# Changes to a minibinder against a DUF4143 domain-containing protein

The target is a DUF4143 domain-containing protein from Pseudomonadota.

Target sequence: MCVETLHVVFIVRPFHRNIARALLKEPKVYFYDTGLVKGDDGIRFENACATMLQAEVQRRRDAEGLEATLSYIRDKEGREIDFVVCDADQPTQLVECKWSDAAVPRYLAATAARFPQARATLLVRHLRHREQRGAVAVEPAAQWLADLGADL

Starting binder sequence: MPFLLTIYFRPKRPGSDDPDAARLARLARRIVDRYRDDDDIVARYDLWKRRSDGGWRLRIFILRLN

Predicted complex (target, then binder):
């Protein structure tokens, strides 16, 4: 074979309970190698988080036989949850990525209320102190990503 | 500078500890530990056995968050 598909990018599809509808929606595209990402710090940070989450989802499928997936949520008004980790179509984690500490986005809090079984995380690059803000855990990115898979 | 390395190897002895896997994991731990307290870098490794073929996978991350 001259060349297999080069694994330069991966896609993250919208979360839908109806798989056919998810396949018809616009996916997000991320680089496996975050060194290839052009953009501001927030764009590069989101891609780093995507790479780490995708790798863990792939490990869960490969090592544990789980039906793990990585998706995102976007509503009709364009409000977005960056990442949703599912097991057998059940959200287990909701992750929003921020470069700087900020108020918990309203749509993250609302979405967390819709899926109370899921852990909702605001993942912050530059965070002074981790804390719980209502149903949402505000976590420092470096430590949270380094421990990904160990405590989840 | 981002770094993602995946190493594939098969066990010498099925179903038990593999000395090569343990040795590679210790090496990966030493590499990762050099960056452990650097908040600009995520450094970790994963070691698992693939269900489909029983082969080992070692994956090392050294990733800048900016």
């Amino acid at each position: 074979m001259c060349v297999e598909t080069l694994h330069v990018v991966f896609i993250v599809r919208p979360f839908h309970r109806n798989i056919a509808r998810a396949l018809l929606k616009e996916p997000k595209v991320y680089f496996y190698d975050t060194g290839l990402v052009k953009g501001d710090d927030g764009i590069r940070f989101e891609n780093a988080c995507a790479t780490m989450l995708q790798a863990e989802v792939q490990r869960r499928r490969d090592a544990e036989g789980l039906e793990a997936t990585l998706s995102y949520i976007r509503d009709k008004e364009g409000r977005e949850i960056d990442f949703v980790v599912c097991d057998a179509d059940q959200p287990t984690q909701l992750v929003e990525c921020k470069w700087s500490d900020a108020a918990v986005p309203r749509y993250l809090a609302a979405t967390a209320a819709r899926f109370p079984q899921a852990r909702a995380t605001l993942l912050v690059r530059h965070l002074r102190h981790r804390e719980q803000r209502g149903a949402v855990a505000v976590e420092p990115a470096a430590q949270w990503l380094a421990d990904l898979g160990a405590d989840l | 500078m981002p770094f993602l390395l995946t190493i594939y190897f098969r066990p010498k002895r099925p179903g038990s500890d593999d000395p090569d896997a343990a040795r590679l994991a210790r090496l990966a731990r030493r590499i990762v530990d050099r960056y452990r307290d650097d908040d600009d870098i995520v450094a970790r490794y994963d070691l698992w056995k693939r269900r489909s073929d029983g082969g080992w996978r070692l994956r090392i991350f050294i990733l800048r968050l900016n």

All structures here are predicted, and every effect on binding is computed from them rather than measured.

## 1. D40V and R59Y

In the starting design, the first baseline, binder Asp40 forms a loop salt bridge with target Arg125. Binder Arg59, on strand 3, rests against target Ala55 and hydrogen-bonds to its backbone.

The changed design scores below the baseline and has no reliable pose. Valine cannot form the salt bridge and tyrosine may miss the backbone bond, so either change could be responsible.

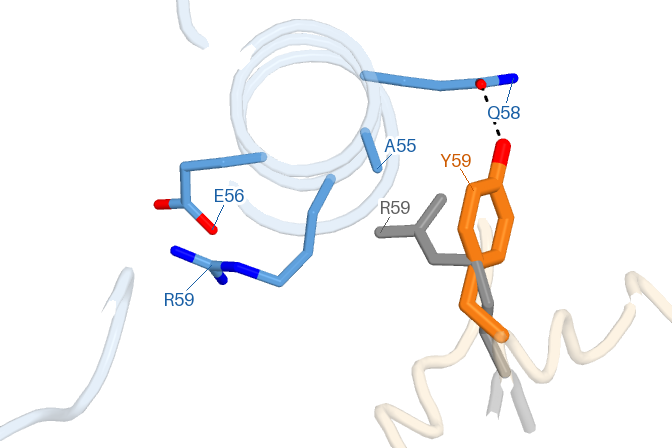
R59Y near target Ala55, Glu56, Gln58 and Arg59, with the old side chain gray, the new one orange and target residues blue. These views use one predicted model apiece and draw its polar contacts as dashes; the text counts only contacts that most of the models share.

## 2. R50K and L65D

Binder Arg50, on strand 2, pairs with target Asp62. Near the binder's C-terminus, Leu65 lies against target Phe45, Arg125 and Ala142.

The predicted loss is large, and the binder's placement becomes uncertain. Lysine preserves the positive charge, so the likelier cause is the carboxylate placed on a largely nonpolar patch.

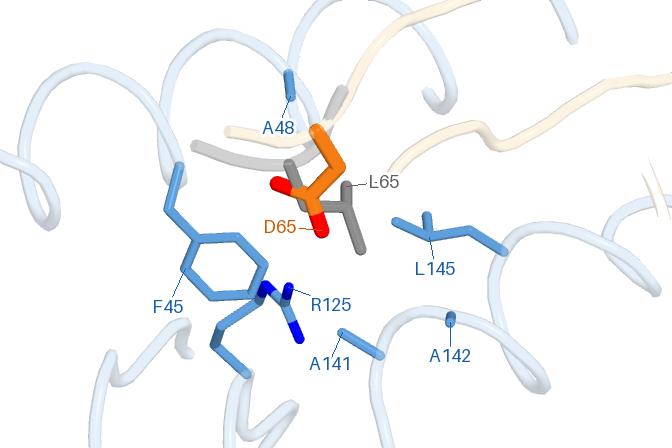
L65D laid onto the earlier design's pose, near target Phe45, Arg125 and Ala142.

## 3. R50N and L63F

These changes replace binder Arg50, the salt-bridge partner of target Asp62, and strand 3 Leu63, which contacts target Ala48, Thr51 and Met52.

Predicted binding is essentially unchanged. Asn50 still touches target Asp62, while Phe63 keeps target Thr51 and Met52 and trades Ala48 for Thr34. The salt bridge appears dispensable, unless the two changes offset each other.

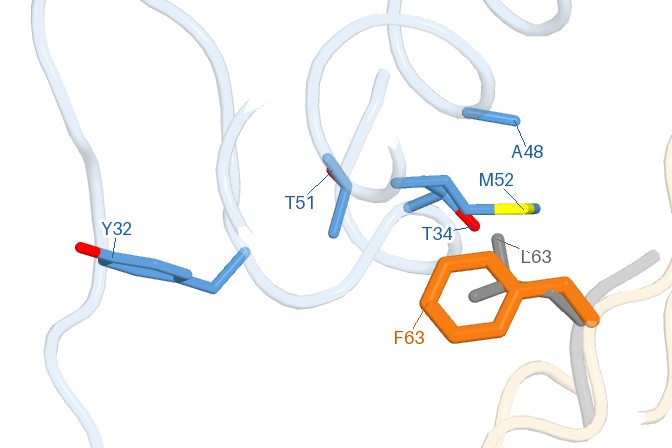
L63F beside target Thr34, Ala48, Thr51 and Met52.

## 4. F3D and L4R

Binder Phe3 sits in the N-terminal loop and Leu4 on strand 1. Neither has a lasting contact with the target.

This design is a better predicted binder and becomes the baseline. Asp3 has no stable partner and Arg4 only grazes target Tyr32, so the contacts do not explain the gain.

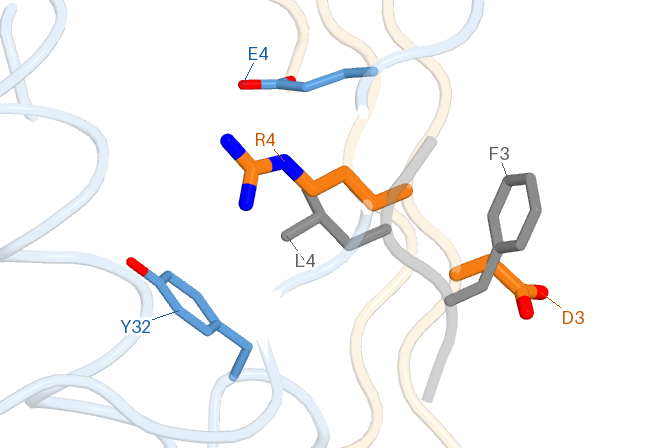
F3D and L4R near target Glu4 and Tyr32.

## 5. I7L and R50S

Binder Ile7, on strand 1, makes no consistent target contact, while Arg50 still forms its salt bridge with target Asp62.

Predicted binding is improved, and both changes carry forward. Leu7 stays off the interface, and Ser50 hydrogen-bonds to target Asp62. Binder Arg51 now also packs against that aspartate, and binder Arg59 bonds to target Gln58. A small hydroxyl may let this edge settle closer, though a contribution from Leu7 cannot be excluded.

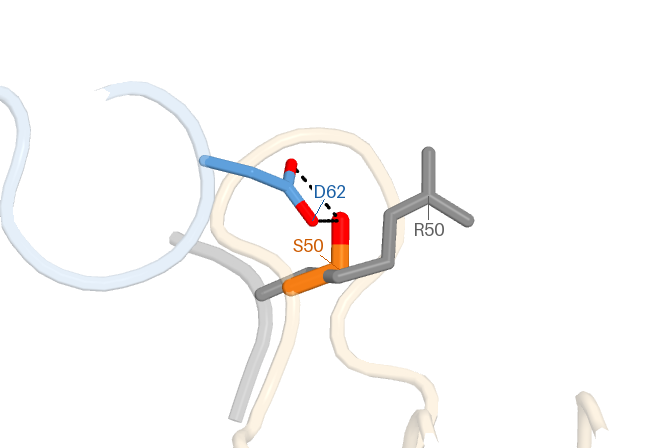
R50S beside target Asp62.

## 6. S50Y and R51P

Binder Ser50 hydrogen-bonds to target Asp62. Arg51, in the following binder loop, makes a backbone-to-backbone bond with the same residue and lies along target Asp62 through Gly65.

The design scores far below the baseline. Both new residues merely brush the target, and binder Trp48 loses its hold on target Asp62. Proline has no backbone NH to donate, and tyrosine may be too bulky here.

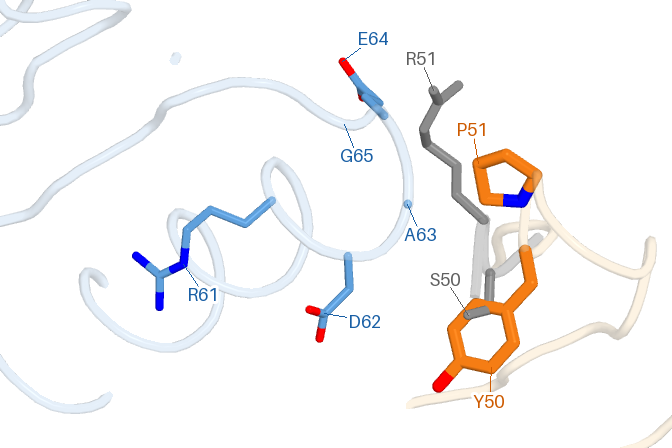
S50Y and R51P near target Asp62, Ala63, Glu64 and Gly65.

## 7. W48Q and F61K

On strand 2, binder Trp48 covers target Arg59, Asp62 and Ala63 and hydrogen-bonds to the aspartate. On strand 3, Phe61 rests on target Met52 and Ala55.

Predicted binding is sharply reduced, with no dependable pose. Losing both aromatic rings probably removes much of the packing against this target helix, but their shares cannot be separated.

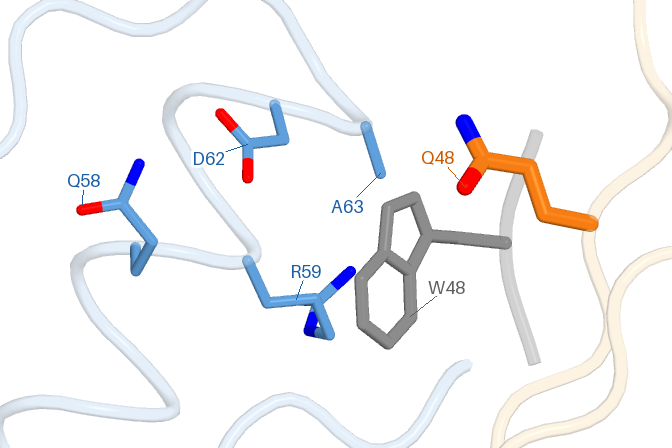
W48Q near target Gln58, Arg59, Asp62 and Ala63.

## 8. L27R and S50Y

Leu27, in the binder's helix, has no regular target contact. Binder Ser50 supplies a hydrogen bond to target Asp62.

The result is a much poorer predicted binder. Arg27 finds no partner, and Tyr50 touches target Asp62 without bonding to it. As in design 6, binder Trp48 lets go of target Asp62 and binder Arg59 loses its bond to target Gln58. The repetition implicates tyrosine, although Arg27 could also disturb the fold.

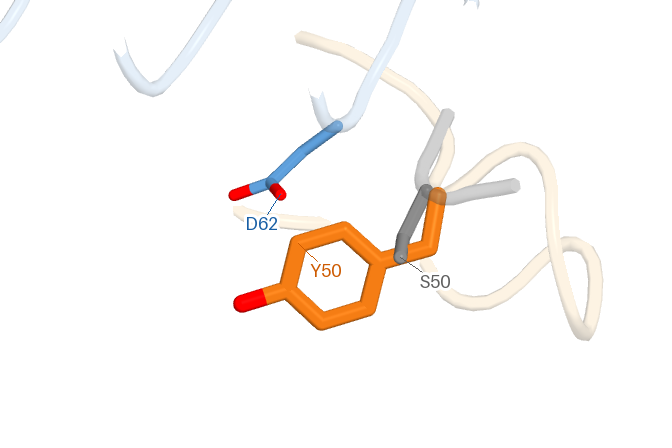
S50Y beside target Asp62.

## 9. D38N and K49I

Binder loop residue Asp38 only skims target Ala142, and strand 2 Lys49 is similarly marginal to target Asp62 and Ala63.

The design scores about level with the baseline, which stays. Asn38 and Ile49 remain just as peripheral, suggesting that neither charge matters much to the interface.

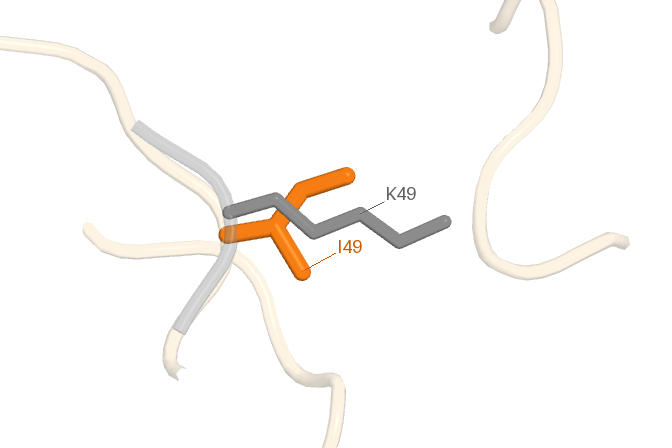
K49I, with no target residue close enough to draw.

## 10. L65R and N66D

Binder Leu65 contacts target Phe45, Arg125, Ala141 and Ala142. The binder's terminal Asn66 hydrogen-bonds to target Arg125 and, through its backbone, to target Arg44.

The pair is expected to reduce affinity greatly, and no trustworthy pose emerges. Arginine brings charge to a nonpolar patch and may repel target Arg125. Together with design 2, this suggests that position 65 tolerates neither charge, although both tests include a second change.

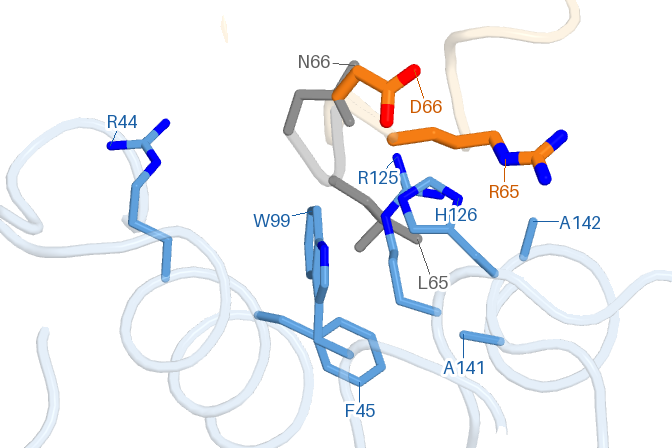
L65R and N66D near target Arg44, Phe45, Trp99 and Arg125.

## 11. D3E and F61L

In the current baseline, binder Asp3 hydrogen-bonds to target Thr34 while sitting near the like-charged target Asp33. Binder Phe61 covers target Met52 and Ala55.

There is no clear predicted gain or loss. Glu3 has no persistent contact, and Leu61 keeps target Met52 but not Ala55. A smaller hydrophobic residue seems sufficient at position 61.

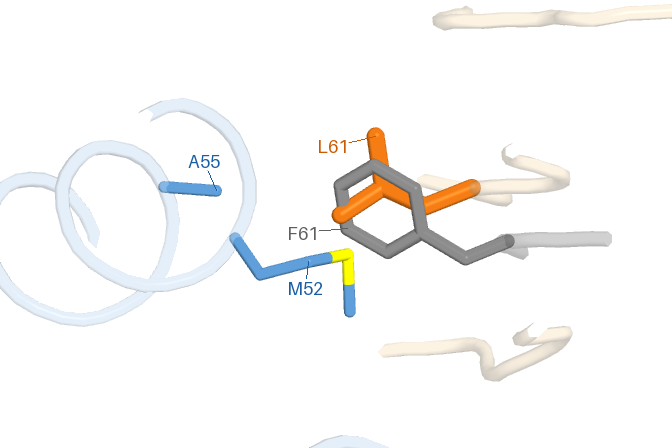
F61L near target Met52 and Ala55.

## 12. R4A and V42F

Binder Arg4 lightly touches target Tyr32 and Ala55. Val42, on binder strand 2, sits against target Met52, Leu145 and Ala146.

These changes are expected to enhance affinity, and they enter the baseline. Phe42 spans target Phe45, Met52, Arg125, Ala141, Ala142 and Leu145, plausibly filling a hydrophobic hollow that valine only partly occupies. Ala4 has no steady contact, but binder Met1 and Asp3 gain backbone hydrogen bonds to target Asp33 and Tyr32, respectively. Either region could supply the gain.

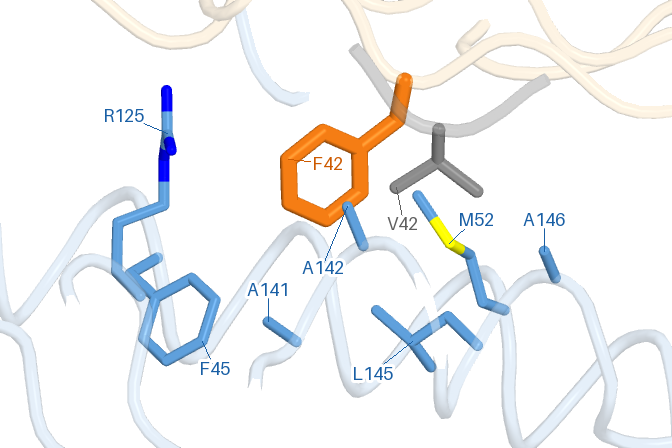
V42F among target Phe45, Met52, Arg125, Ala142 and Leu145.

## 13. F42I and D46Y

Binder Phe42 occupies the hollow around target Phe45, Met52 and Leu145. Farther along strand 2, Asp46 touches target Arg59 and lies near the like-charged target Glu56.

A large predicted loss follows. Ile42 reaches only target Met52 and Leu145, Tyr46 still contacts target Arg59, and the binder's N-terminal backbone bonds disappear. Any relief of repulsion is apparently outweighed, perhaps because isoleucine underfills the hollow, though tyrosine may carry its own cost.

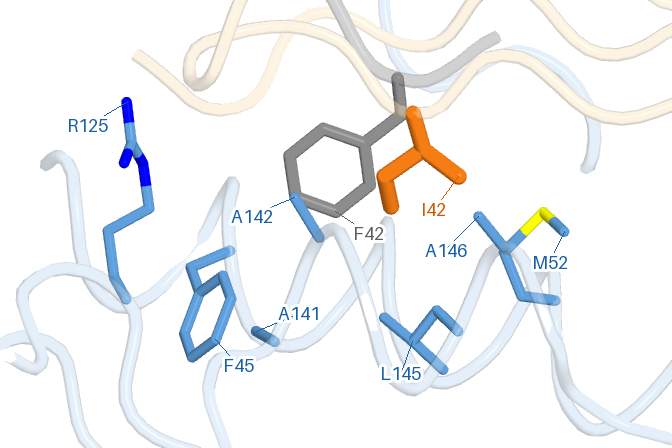
F42I among target Phe45, Met52, Ala142 and Leu145.

## 14. S50Y and F61E

The changes remove binder Ser50, which bonds to target Asp62, and Phe61, which packs against target Met52 and Ala55.

This design falls far below the baseline in score and cannot be placed with confidence. Tyr50 has already accompanied large predicted losses, so the effect of glutamate is unresolved, although a charge against methionine and alanine is likely unfavorable.

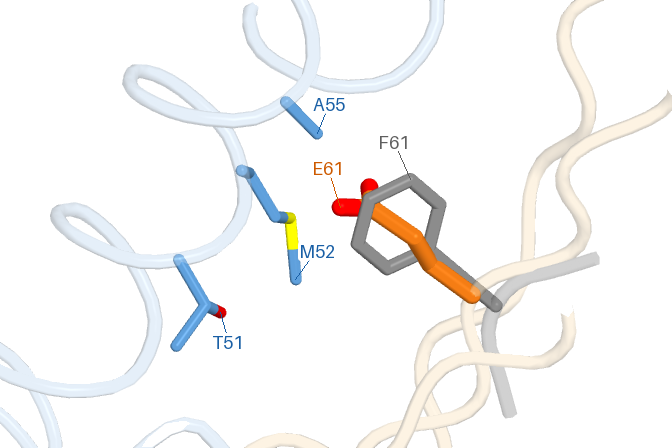
F61E laid onto the earlier design's pose, near target Thr51, Met52 and Ala55.

## 15. R44K and L63K

Binder Arg44, on strand 2, hydrogen-bonds to the backbone of target Leu145 and touches Ala146. Binder Leu63 lies against target Thr34, Ala48 and Met52.

Predicted binding holds about steady, so neither change is kept. Lys44 bonds to the backbone of target Leu145, Ala146 and Leu148, a helix end suited to a positive group. Lys63 exchanges its packing for a salt bridge with target Asp33. These additions may balance losses elsewhere, including the salt bridge from binder Asp40 to target Arg125.

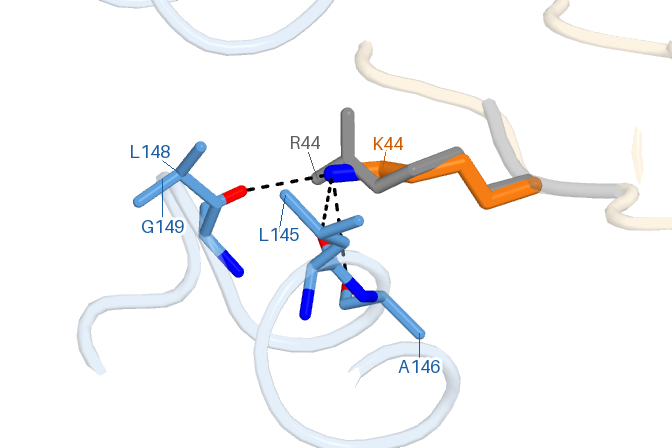
R44K near target Leu145, Ala146, Leu148 and Gly149.

## 16. F42Q and L65N

Binder Phe42 fills the hollow by target Phe45 and Met52, while binder Leu65 now rests on target Arg44, Phe45, Ala48 and Trp99.

The design is a far poorer predicted binder, without a credible pose. Polar amides probably cannot replace the hydrophobic packing on target Phe45 and its neighbors, though neither change is tested alone.

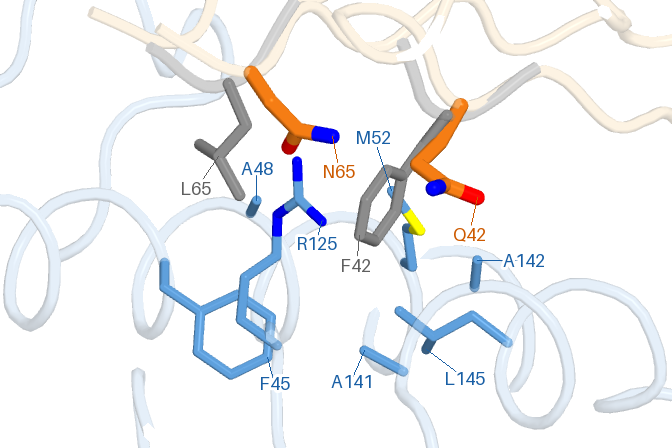
F42Q and L65N laid onto the earlier design's pose, near target Phe45, Ala48, Met52 and Leu145.

## 17. P2K and L65I

Pro2, in the binder's N-terminal loop, grazes target Tyr32 and Asp33. Binder Leu65 packs against target Arg44, Phe45, Ala48 and Trp99.

Predicted binding is reduced. Lys2 only skims target Asp33, Ile65 retains just target Trp99, and binder Asp3 loses its bonds to target Tyr32 and Thr51. Isoleucine's branching may fit poorly, or removing proline may loosen the N-terminus.

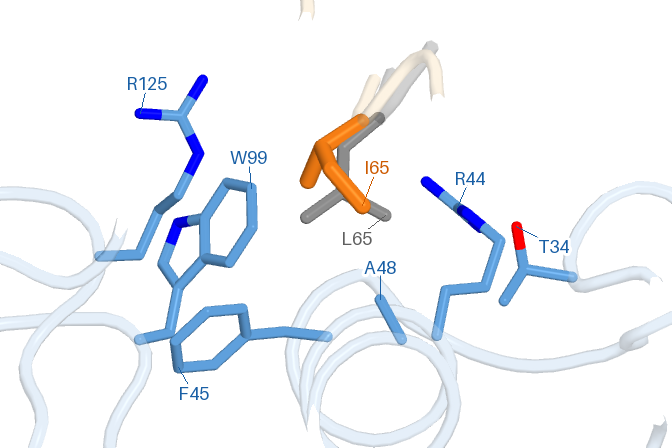
L65I near target Arg44, Phe45, Ala48 and Trp99.

## 18. R57V and N66F

Binder Arg57, on strand 3, makes only glancing contact with target Asp62, as does binder Asn66 with target Asp41 and Trp99.

The changes bring a large predicted loss. Val57 stays marginal and Phe66 packs against target Arg44 and Trp99, but binder Asp3 again loses its bonds to target Tyr32 and Thr51. The new ring may shift the binder at the expense of its N-terminus, though the contacts do not settle the cause.

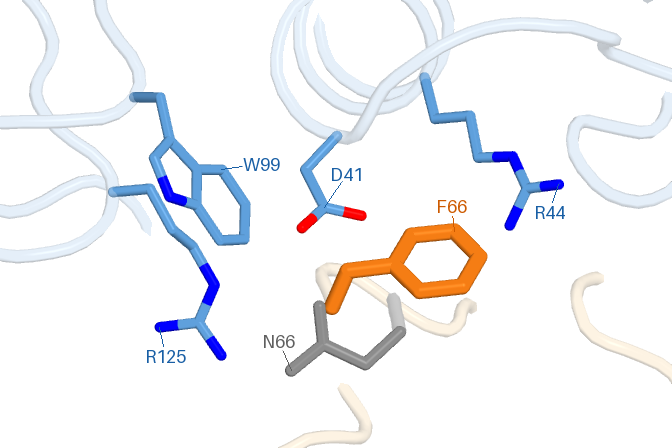
N66F near target Asp41, Arg44, Trp99 and Arg125.

## 19. D3K and S52A

Binder Asp3 pairs its backbone with target Tyr32 and hydrogen-bonds to target Thr34 and Thr51, despite the nearby target Asp33. Binder loop residue Ser52 hardly reaches target Asp62.

The design scores far below the baseline. Lys3 only brushes target Asp33, Ala52 remains peripheral, and binder Met1 loses its backbone bond. Aspartate's hydrogen bonds appear to be worth more here than a charge complementary to target Asp33.

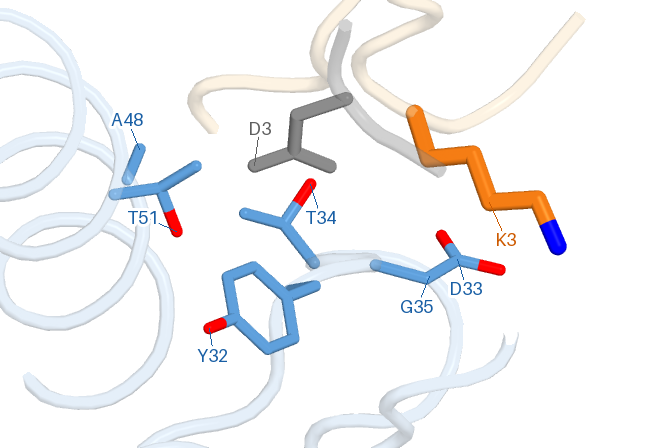
D3K near target Tyr32, Asp33, Thr34 and Thr51.

## What the predictions favor

The best design is number 12, which carries F3D, L4A, I7L, V42F and R50S relative to the start. It scores far above the starting design and has a confidently predicted interface.

Final binder sequence: MPDALTLYFRPKRPGSDDPDAARLARLARRIVDRYRDDDDIFARYDLWKSRSDGGWRLRIFILRLN

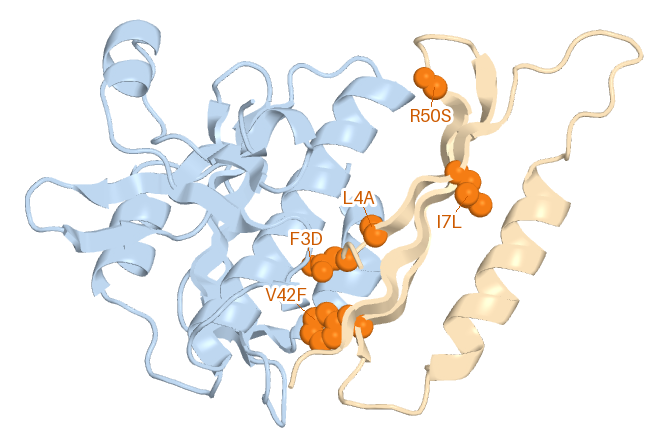
The final complex, with the target pale blue, the binder pale orange and side chains that differ from the start as orange spheres.

Because changes come in pairs, preferences at single positions are inferences. The predictions favor a hydrophobic center against target Phe45, Met52 and Leu145, with phenylalanine at binder position 42, phenylalanine or leucine at 61, and leucine at 65. Position 63 is more forgiving, accepting leucine, phenylalanine or lysine.

At one edge, target Asp62 is best met by a small hydrogen-bonding residue at binder position 50, supported by binder Trp48 and the backbone of Arg51. Near target Thr34 and Thr51, the final pose favors aspartate at binder position 3, although glutamate is tolerated in an earlier baseline. Arginine or lysine at binder position 44 suits the backbone around target Leu145. Binder Asp40 and Arg59 are worth retaining for their bonds to target Arg125 and Ala55.

The predictions disfavor charged or polar residues at binder positions 42, 61 and 65, isoleucine at 42 or 65, tyrosine at 50, proline at 51 and lysine at 3. Added packing at position 66 also warrants caution, since it accompanies the loss of N-terminal hydrogen bonds.